# Nanobody design against the SecDF P1 head subdomain-containing protein of Alloalcanivorax

Target sequence: MWRCVWGILFAVSATATMAAEPNPVAKQGEAFRVSPACLASAEAGVEDQTGLPVLYIRLDGAGGELLHDFTASRVGHTMRLVDGSGEPLMASAPVIQSPLDRALMLTGFESRREAEAVAKRLRRGDGACGPL

Starting nanobody, numbered sequentially along the chain: QVKLQESGGGLVQPGESLTLSCAVSVRSISDYALGWYRQAPGKQREMVASIYAFGLPAYLDSVKGRFTVSRDNTKNTVKLQMNSLKPEDTAIYYCNARDLGSPKGDKYWGQGTQVTVSS

The predicted pose of the binder on its target:
């Protein structure tokens, strides 16, 4: 009688998740959407004073008020500017140094060509302007 | 129509510090890129530091780690802290404001303040 070994299969679901993942830094900034809904103009250029590629953005009156209200209480914090699809306009999330109004000059582009590409994306985006 | 007034220049020894200040006569400095430029005799005016309402300051490579630009939002002032001063830093220092509302925005200059670092 050599066939009475009952292998009792206990499936132990080991879903033990090891230590918590480090907190990603790049996700903590507040986001503000810029889209055709509030975009008055976007123009790539080179800032004379620094020689760096830049993107000049001007919001309409309503967009400027939204941005001012959002930034006035967030001086010293970081902010991400995003297009209609949620894609960042800049590689970084810069610090708000003072309340913003309608006029923005974005920096951190590798070239004027990159800044121009971002300007084109802004003109084609969807969604309302404002905090996400 | 924008008025800029610098102060804090003077004569110092190498390794000493100075703080330059610029009062900006505008309703809100948020609409301006603000900066410090310098011009030594026989040289072109060069950007020393720039500060923006949004984003990191920019510095001339030769002053990085020694100079710090900052703003006081309540007093509409821009400051330049200059540490570890060298004879090469001798120049007239100008405060500058540029209107962010235009891609070719108007530039405004102060009268300048002399900084002399004697050896």
């Amino acid at each position: 009688m050599w066939r009475c070994v009952w292998g009792i299969l206990f499936a132990v679901s080991a879903t033990a998740t090891m230590a918590a993942e480090p907190n990603p830094v790049a996700k903590q900034g507040e986001a503000f959407r810029v889209s055709p809904a509030c975009l008055a103009s976007a123009e790539a250029g080179v800032e004379d004073q620094t020689g760096l590629p830049v993107l000049y953005i001007r919001l309409d009156g309503a967009g400027g008020e939204l941005l001012h209200d959002f930034t006035a209480s967030r001086v010293g914090h970081t902010m991400r500017l995003v297009d209609g699809s949620g894609e960042p306009l800049m590689a970084s999330a810069p610090v708000i140094q003072s309340p913003l109004d309608r006029a923005l000059m974005l920096t951190g582009f590798e070239s004027r060509r990159e800044a121009e590409a971002v300007a084109k994306r802004l003109r084609r985006g969807d969604g309302a302007c404002g905090p996400l | 129509q924008v008025k800029l007034q610098e102060s804090g220049g003077g004569l110092v020894q190498p390794g000493e510090s100075l703080t330059l200040s610029c009062a900006v006569s505008v309703r809100s400095i948020s609409d301006y890129a603000l900066g410090w430029y310098r011009q030594a005799p026989g040289k072109q005016r060069e950007m020393v530091a720039s500060i923006y309402a949004f984003g990191l300051p920019a510095y001339l490579d030769s002053v990085k780690g020694r100079f710090t630009v900052s703003r006081d939002n309540t007093k509409n002032t821009v400051k330049l802290q200059m540490n570890s001063l060298k004879p090469e830093d001798t120049a007239i220092y100008y405060c500058n404001a540029r209107d962010l509302g235009s891609p070719k925005g108007d530039k405004y200059w102060g009268q300048g303040t002399q900084v002399t670092v004697s050896s």

Every structure here is a model, and whether a change strengthens, weakens or preserves binding is computed rather than measured.

## Round 1: Ser102→Glu

Ser102→Glu, in CDR3, leaves predicted binding about the same. Serine has no steady partner, whereas glutamate forms a salt bridge with target Arg58. The backbone hydrogen bond from binder Gly101 to that arginine disappears, so one polar contact may simply displace another. The starting design remains the baseline.

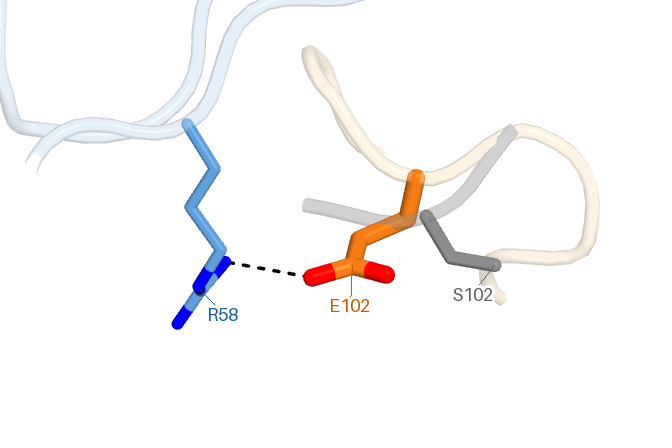
Ser102→Glu beside target Arg58, with the old side chain gray, the new one orange and target residues blue. In every panel, a dashed line is a polar contact in that particular model; the text counts only contacts that most of the models share.

## Round 2: Ala53→Tyr and Arg98→Lys

With Ala53→Tyr in CDR2 and Arg98→Lys in CDR3, the nanobody is expected to be a weaker binder. In the baseline, Ala53 pairs backbone to backbone with target Gln97 and Ser98, and Arg98 forms a salt bridge with target Glu47. The variant cannot be placed reliably, so its contacts are unknown and the pair is dropped.

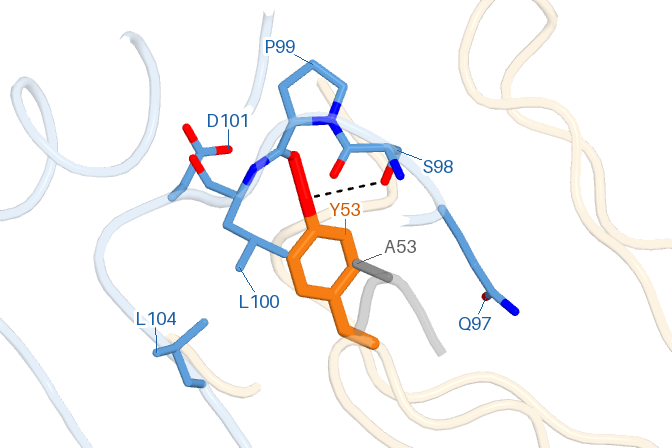
Ala53→Tyr with the target stretch from Gln97 to Asp101 and Leu104.

## Round 3: Tyr52→Arg and Ser102→Tyr

Tyr52→Arg in CDR2 with Ser102→Tyr in CDR3 brings a large predicted loss. Tyr52 hydrogen-bonds to target Glu47 and rests against both it and Met105, while Ser102 makes no lasting contact. Losing that ring is a plausible cause, but the replacements come together and yield no trustworthy pose. Neither is kept.

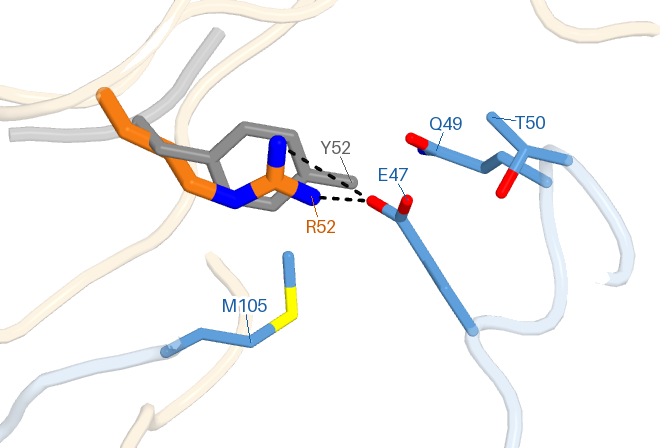
Tyr52→Arg near target Glu47, Gln49, Thr50 and Met105.

## Round 4: Ser30→Trp and Asp31→His

The CDR1 replacements Ser30→Trp and Asp31→His are predicted to be harmless, though no help. Tryptophan lies against target Pro99, giving up serine's hydrogen bonds to Ser98 and the Pro99 backbone. Histidine turns a like-charge encounter with target Asp101 into a hydrogen bond and packing. These changes may offset each other, and the baseline stands.

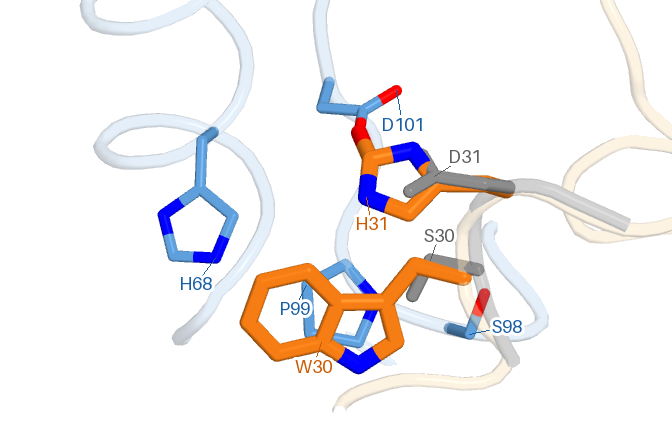
Ser30→Trp and Asp31→His with target His68, Ser98, Pro99 and Asp101.

## Round 5: Arg98→Lys

On its own, Arg98→Lys has a neutral predicted effect. The salt bridge moves from target Glu47 to Asp48, and lysine also hydrogen-bonds to target Tyr56. This acidic patch seems to accept either positive side chain, which points toward Tyr53 as the trouble in round 2. Arginine stays.

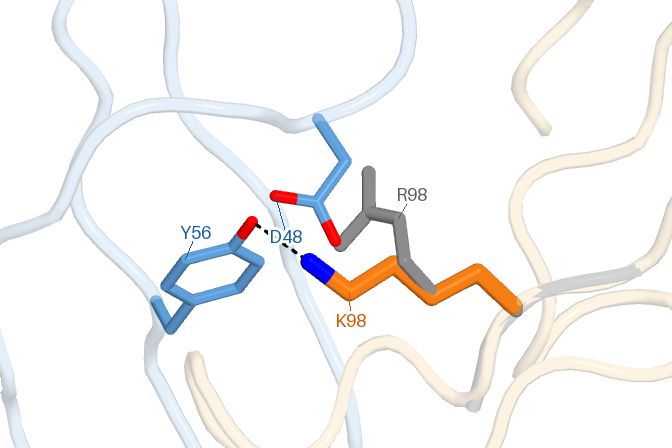
Arg98→Lys with target Asp48 and Tyr56, the old binder laid onto the new pose.

## Round 6: Ser28→Phe and Ala53→Leu

Combining Ser28→Phe in CDR1 with Ala53→Leu makes the modelled interface deteriorate. Ser28 only grazes target Asp101, whereas Ala53 holds the backbone pairing with target Gln97 and Ser98. No dependable pose emerges. As in round 2, a bulky, greasy side chain at 53 is suspect, although Phe28 cannot be cleared. Both are discarded.

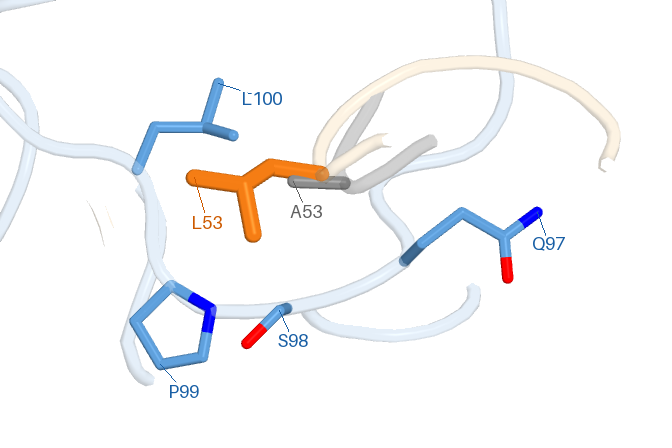
Ala53→Leu beside target Gln97, Ser98, Pro99 and Leu100.

## Round 7: Ala33→Pro

Ala33→Pro, in CDR1, produces neither a predicted gain nor a loss. Proline reaches target Met105, where alanine has no stable contact. Meanwhile, binder Ser30 and Gly101 lose hydrogen bonds to target Pro99 and Arg58, perhaps cancelling the added nonpolar contact. The baseline is unchanged.

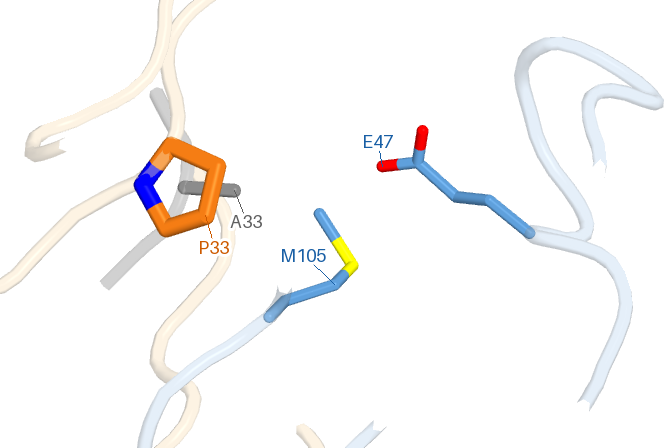
Ala33→Pro near target Glu47 and Met105.

## Round 8: Gly101→Pro

After Gly101→Pro in CDR3, expected binding holds steady. Glycine's backbone hydrogen bond to target Arg58 gives way to proline packing against target Ala103. The loop apparently tolerates a rigid residue here without profiting from it, and glycine is retained.

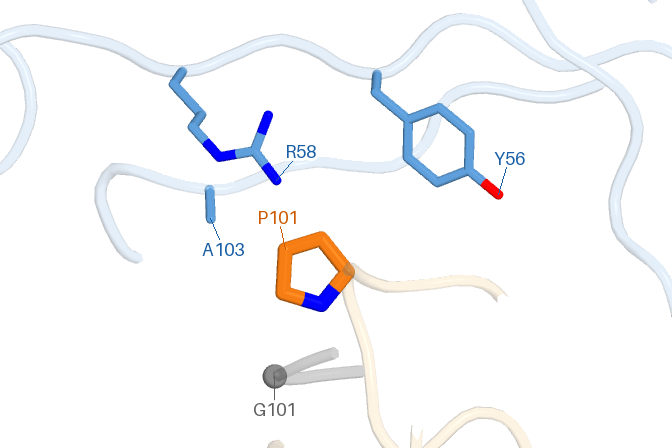
Gly101→Pro with target Tyr56, Arg58 and Ala103, the old binder laid onto the new pose.

## Round 9: Pro103→His

The CDR3 replacement Pro103→His is predicted to be harmless. Proline sits against target Glu43 and Tyr56, while histidine finds no consistent partner. That packing therefore seems to contribute little, but with nothing gained the baseline keeps proline.

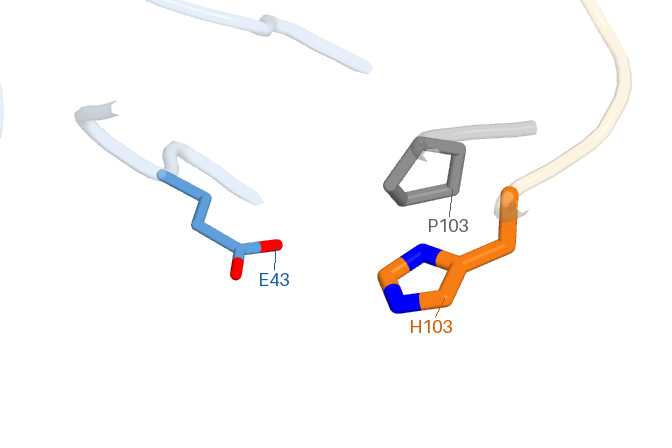
Pro103→His near target Glu43, the old binder laid onto the new pose.

## Round 10: Ala58→Tyr and Leu100→Ala

Ala58→Tyr in CDR2 with Leu100→Ala in CDR3 brings a large predicted gain. Tyrosine packs against target Thr50, which alanine scarcely reaches. At binder position 100, leucine's contact with target Met105 becomes alanine's contact with Ala103. Binder Asp31 now hydrogen-bonds to the backbone of target Arg102 and Ala103, although Gly101 loses its bond to target Arg58.

The ring may cover unused surface while the smaller side chain lets the loops settle closer, but neither replacement can be credited alone. Both enter the new baseline.

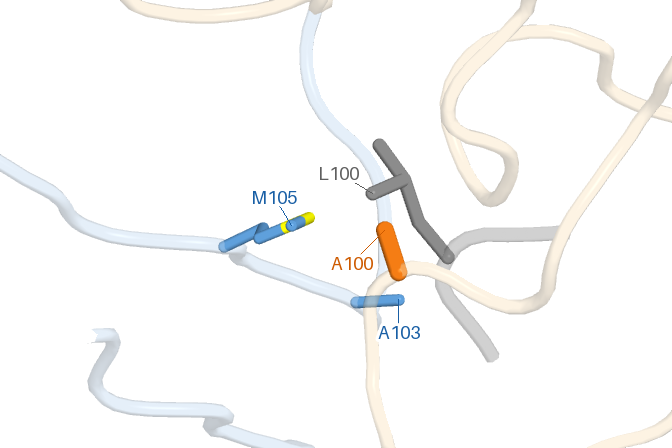
Leu100→Ala with target Ala103 and Met105.

## Round 11: Ser30→Tyr and Ala100→Met

Against this new baseline, Ser30→Tyr with Ala100→Met makes little predicted difference. Tyrosine trades serine's hydrogen bonds for packing against target His68, Pro99, Leu100 and Asp101. Methionine contacts target Met105 in place of Ala103. Broader contact brings no evident benefit, and the result hints that position 100 need not be small. Neither is adopted.

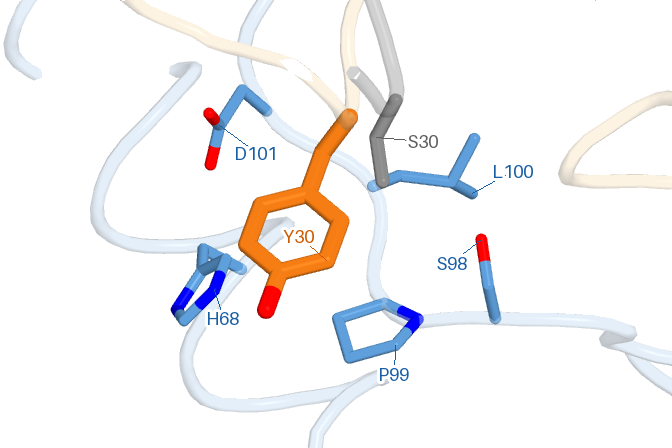
Ser30→Tyr among target His68, Ser98, Pro99, Leu100 and Asp101.

## Round 12: Gly101→Asp

With Gly101→Asp, the design is expected to be a much weaker binder. Like glycine, aspartate only brushes target Tyr56, Arg58 and Ala103, and it forms no salt bridge. Binder Asp31 loses its hydrogen bonds to the backbone of target Arg102 and Ala103. The added charge may unsettle that neighboring anchor, and it is rejected.

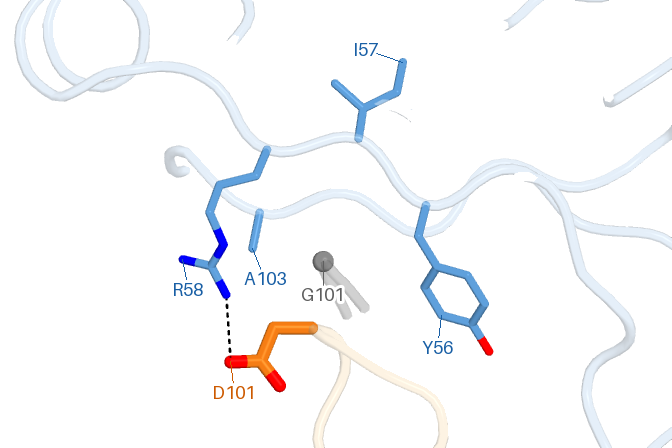
Gly101→Asp with target Tyr56, Ile57, Arg58 and Ala103.

## Round 13: Asp31→Tyr

For Asp31→Tyr, the predicted effect is negative. Tyrosine removes the like-charge pairing with target Asp101 and leans against that residue instead, but forfeits the hydrogen bonds to the backbone of target Arg102 and Ala103. A short carboxylate suits backbone amides, and those bonds seem to outweigh the repulsion in this baseline. Aspartate stays.

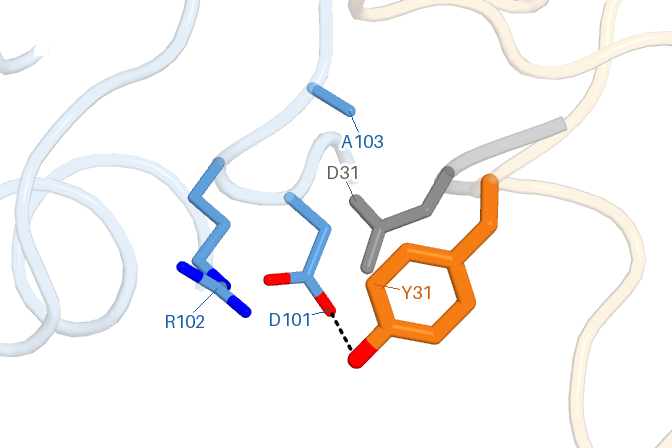
Asp31→Tyr beside target Asp101, Arg102 and Ala103.

## Round 14: Phe54→Tyr and Ser102→Phe

The modelled interface deteriorates sharply with Phe54→Tyr in CDR2 and Ser102→Phe. Phe54 occupies a hydrophobic pocket that includes target Met79, Leu81, Pro94, Leu100 and Leu106. Tyrosine keeps most of this packing and hydrogen-bonds to the Met79 backbone, while Phe102 rests on target Arg58, which serine hardly meets. Yet binder Ser28, Ser30 and Asp31 all lose hydrogen bonds, suggesting a shifted fit. The pair is dropped.

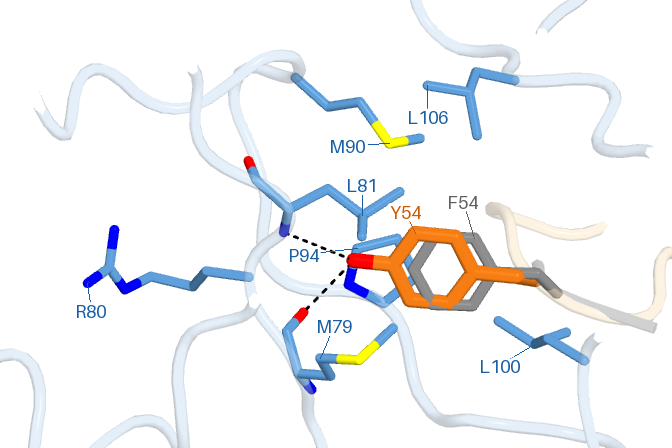
Phe54→Tyr among target Met79, Leu81, Met90, Pro94, Leu100 and Leu106.

## Round 15: Ser30→Thr and Gly101→Asp

Pairing Ser30→Thr with Gly101→Asp is predicted to be very harmful. Threonine hydrogen-bonds to target Asp101 instead of Ser98 and Pro99. The new aspartate does form a salt bridge with target Arg58 this time, but binder Asp31 again loses its bonds to the target backbone. Given round 12, the added aspartate is the likely cause, and the salt bridge does not rescue it. The baseline stands.

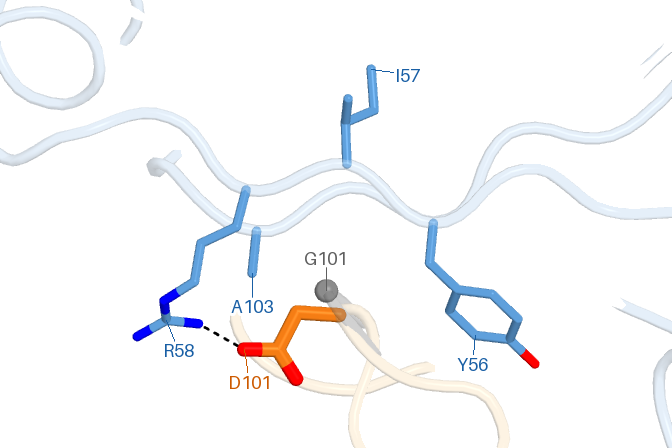
Gly101→Asp near target Tyr56, Ile57, Arg58 and Ala103.

## Round 16: Lys104→Asp

Reversing a CDR3 charge through Lys104→Asp leaves expected binding essentially unchanged. Lysine only skims target Glu43, and aspartate has no steady contact. The position probably lies too far out for its charge to matter, and lysine is retained.

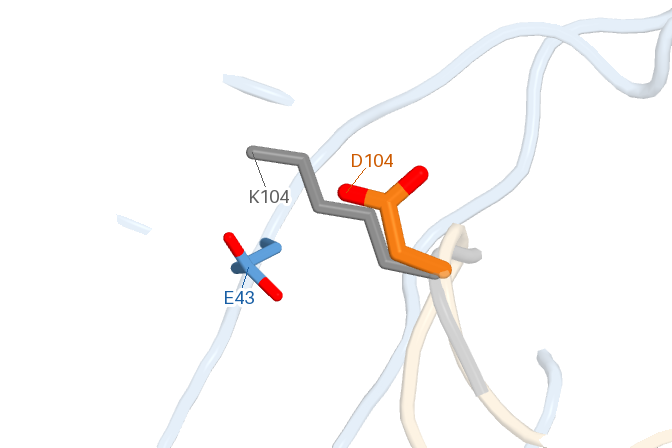
Lys104→Asp near target Glu43.

## Round 17: Phe54→Tyr and Pro103→Leu

Phe54→Tyr together with Pro103→Leu gives a predicted loss. Tyrosine again fills the pocket and bonds to the backbone of target Met79, while leucine adds target Gly45 to proline's contacts with Glu43 and Tyr56. Binder Asp31 loses its backbone partners once more. Both Tyr54 variants fare worse, suggesting the hydroxyl disturbs the fit, though it is never tested alone. Neither replacement is kept.

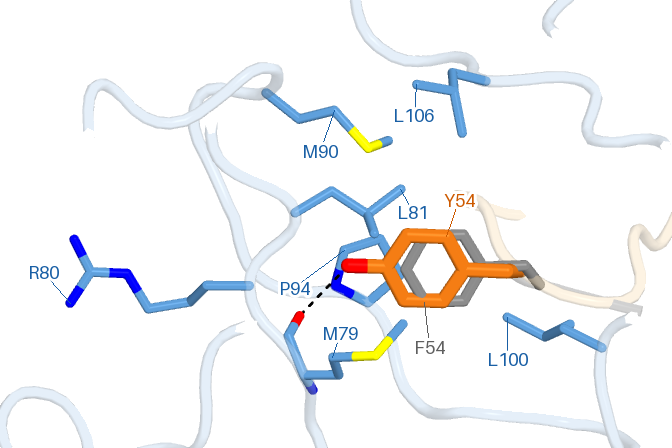
Phe54→Tyr with target Met79, Arg80, Leu81, Pro94, Leu100 and Leu106.

## Round 18: Ala53→Asn

With Ala53→Asn, the modelled interface improves. Alanine's backbone pairing with target Gln97 and Ser98 is replaced by hydrogen bonds to the backbone of target Ala103 and Met105. Binder Phe54 gains contact with target Met90 while leaving Val95, and Ser28 and Ser30 lose hydrogen bonds. Asparagine's amide can both donate and accept, which probably suits this strand. The similarly sized leucine of round 6 cannot do so. Asn53 joins the baseline.

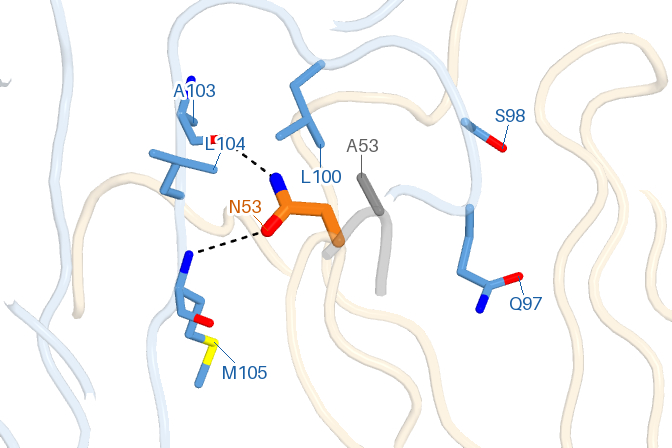
Ala53→Asn with target Gln97, Ser98, Leu100, Ala103, Leu104 and Met105.

## The final design

The best design carries Ala53→Asn, Ala58→Tyr and Leu100→Ala. It is expected to be a much stronger binder than the starting nanobody, and its interface is modelled with confidence.

Final sequence: QVKLQESGGGLVQPGESLTLSCAVSVRSISDYALGWYRQAPGKQREMVASIYNFGLPYYLDSVKGRFTVSRDNTKNTVKLQMNSLKPEDTAIYYCNARDAGSPKGDKYWGQGTQVTVSS

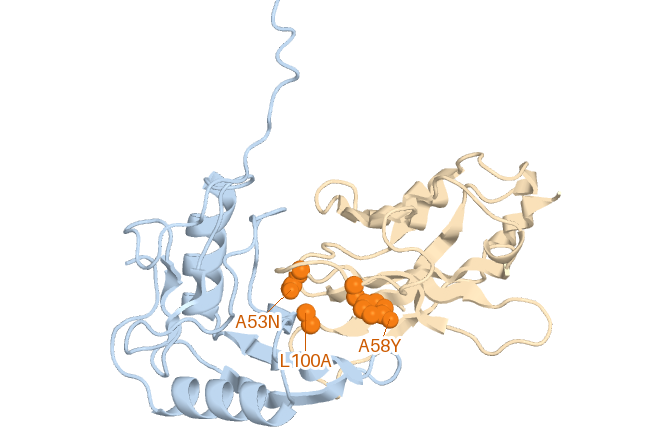
The final complex, with the target pale blue, the binder pale orange and side chains that differ from the start as orange spheres.

## What this target wants from a binder

The predictions favor an interface centered on CDR2. Binder Phe54 supplies a nonpolar ring for the pocket around target Met79, Leu81, Met90 and Pro94. Tyr52 hydrogen-bonds to target Glu47 while covering Met105 and Thr107, and Tyr58 lies against target Thr50 and Leu52. The benefit of Tyr58 is seen only together with Ala100, which contacts target Ala103 and Met105.

The target backbone from Arg102 to Met105 appears to reward compact polar side chains, here binder Asp31 and Asn53. A positive residue at binder position 98 suits the acidic patch at target Glu47 and Asp48, and binder Asp99 pairs with target Arg58 in the final model.

The predictions argue against aspartate at binder position 101 and tyrosine at 31. Less certainly, because they come only in pairs, they disfavor arginine at 52, leucine or tyrosine at 53, tyrosine at 54 and aromatic rings at 102. Binder positions 30, 33, 103 and 104 tolerate some change without predicted gain. Added salt bridges or packing offer little by themselves, especially when Asp31 loses its hold on the target backbone.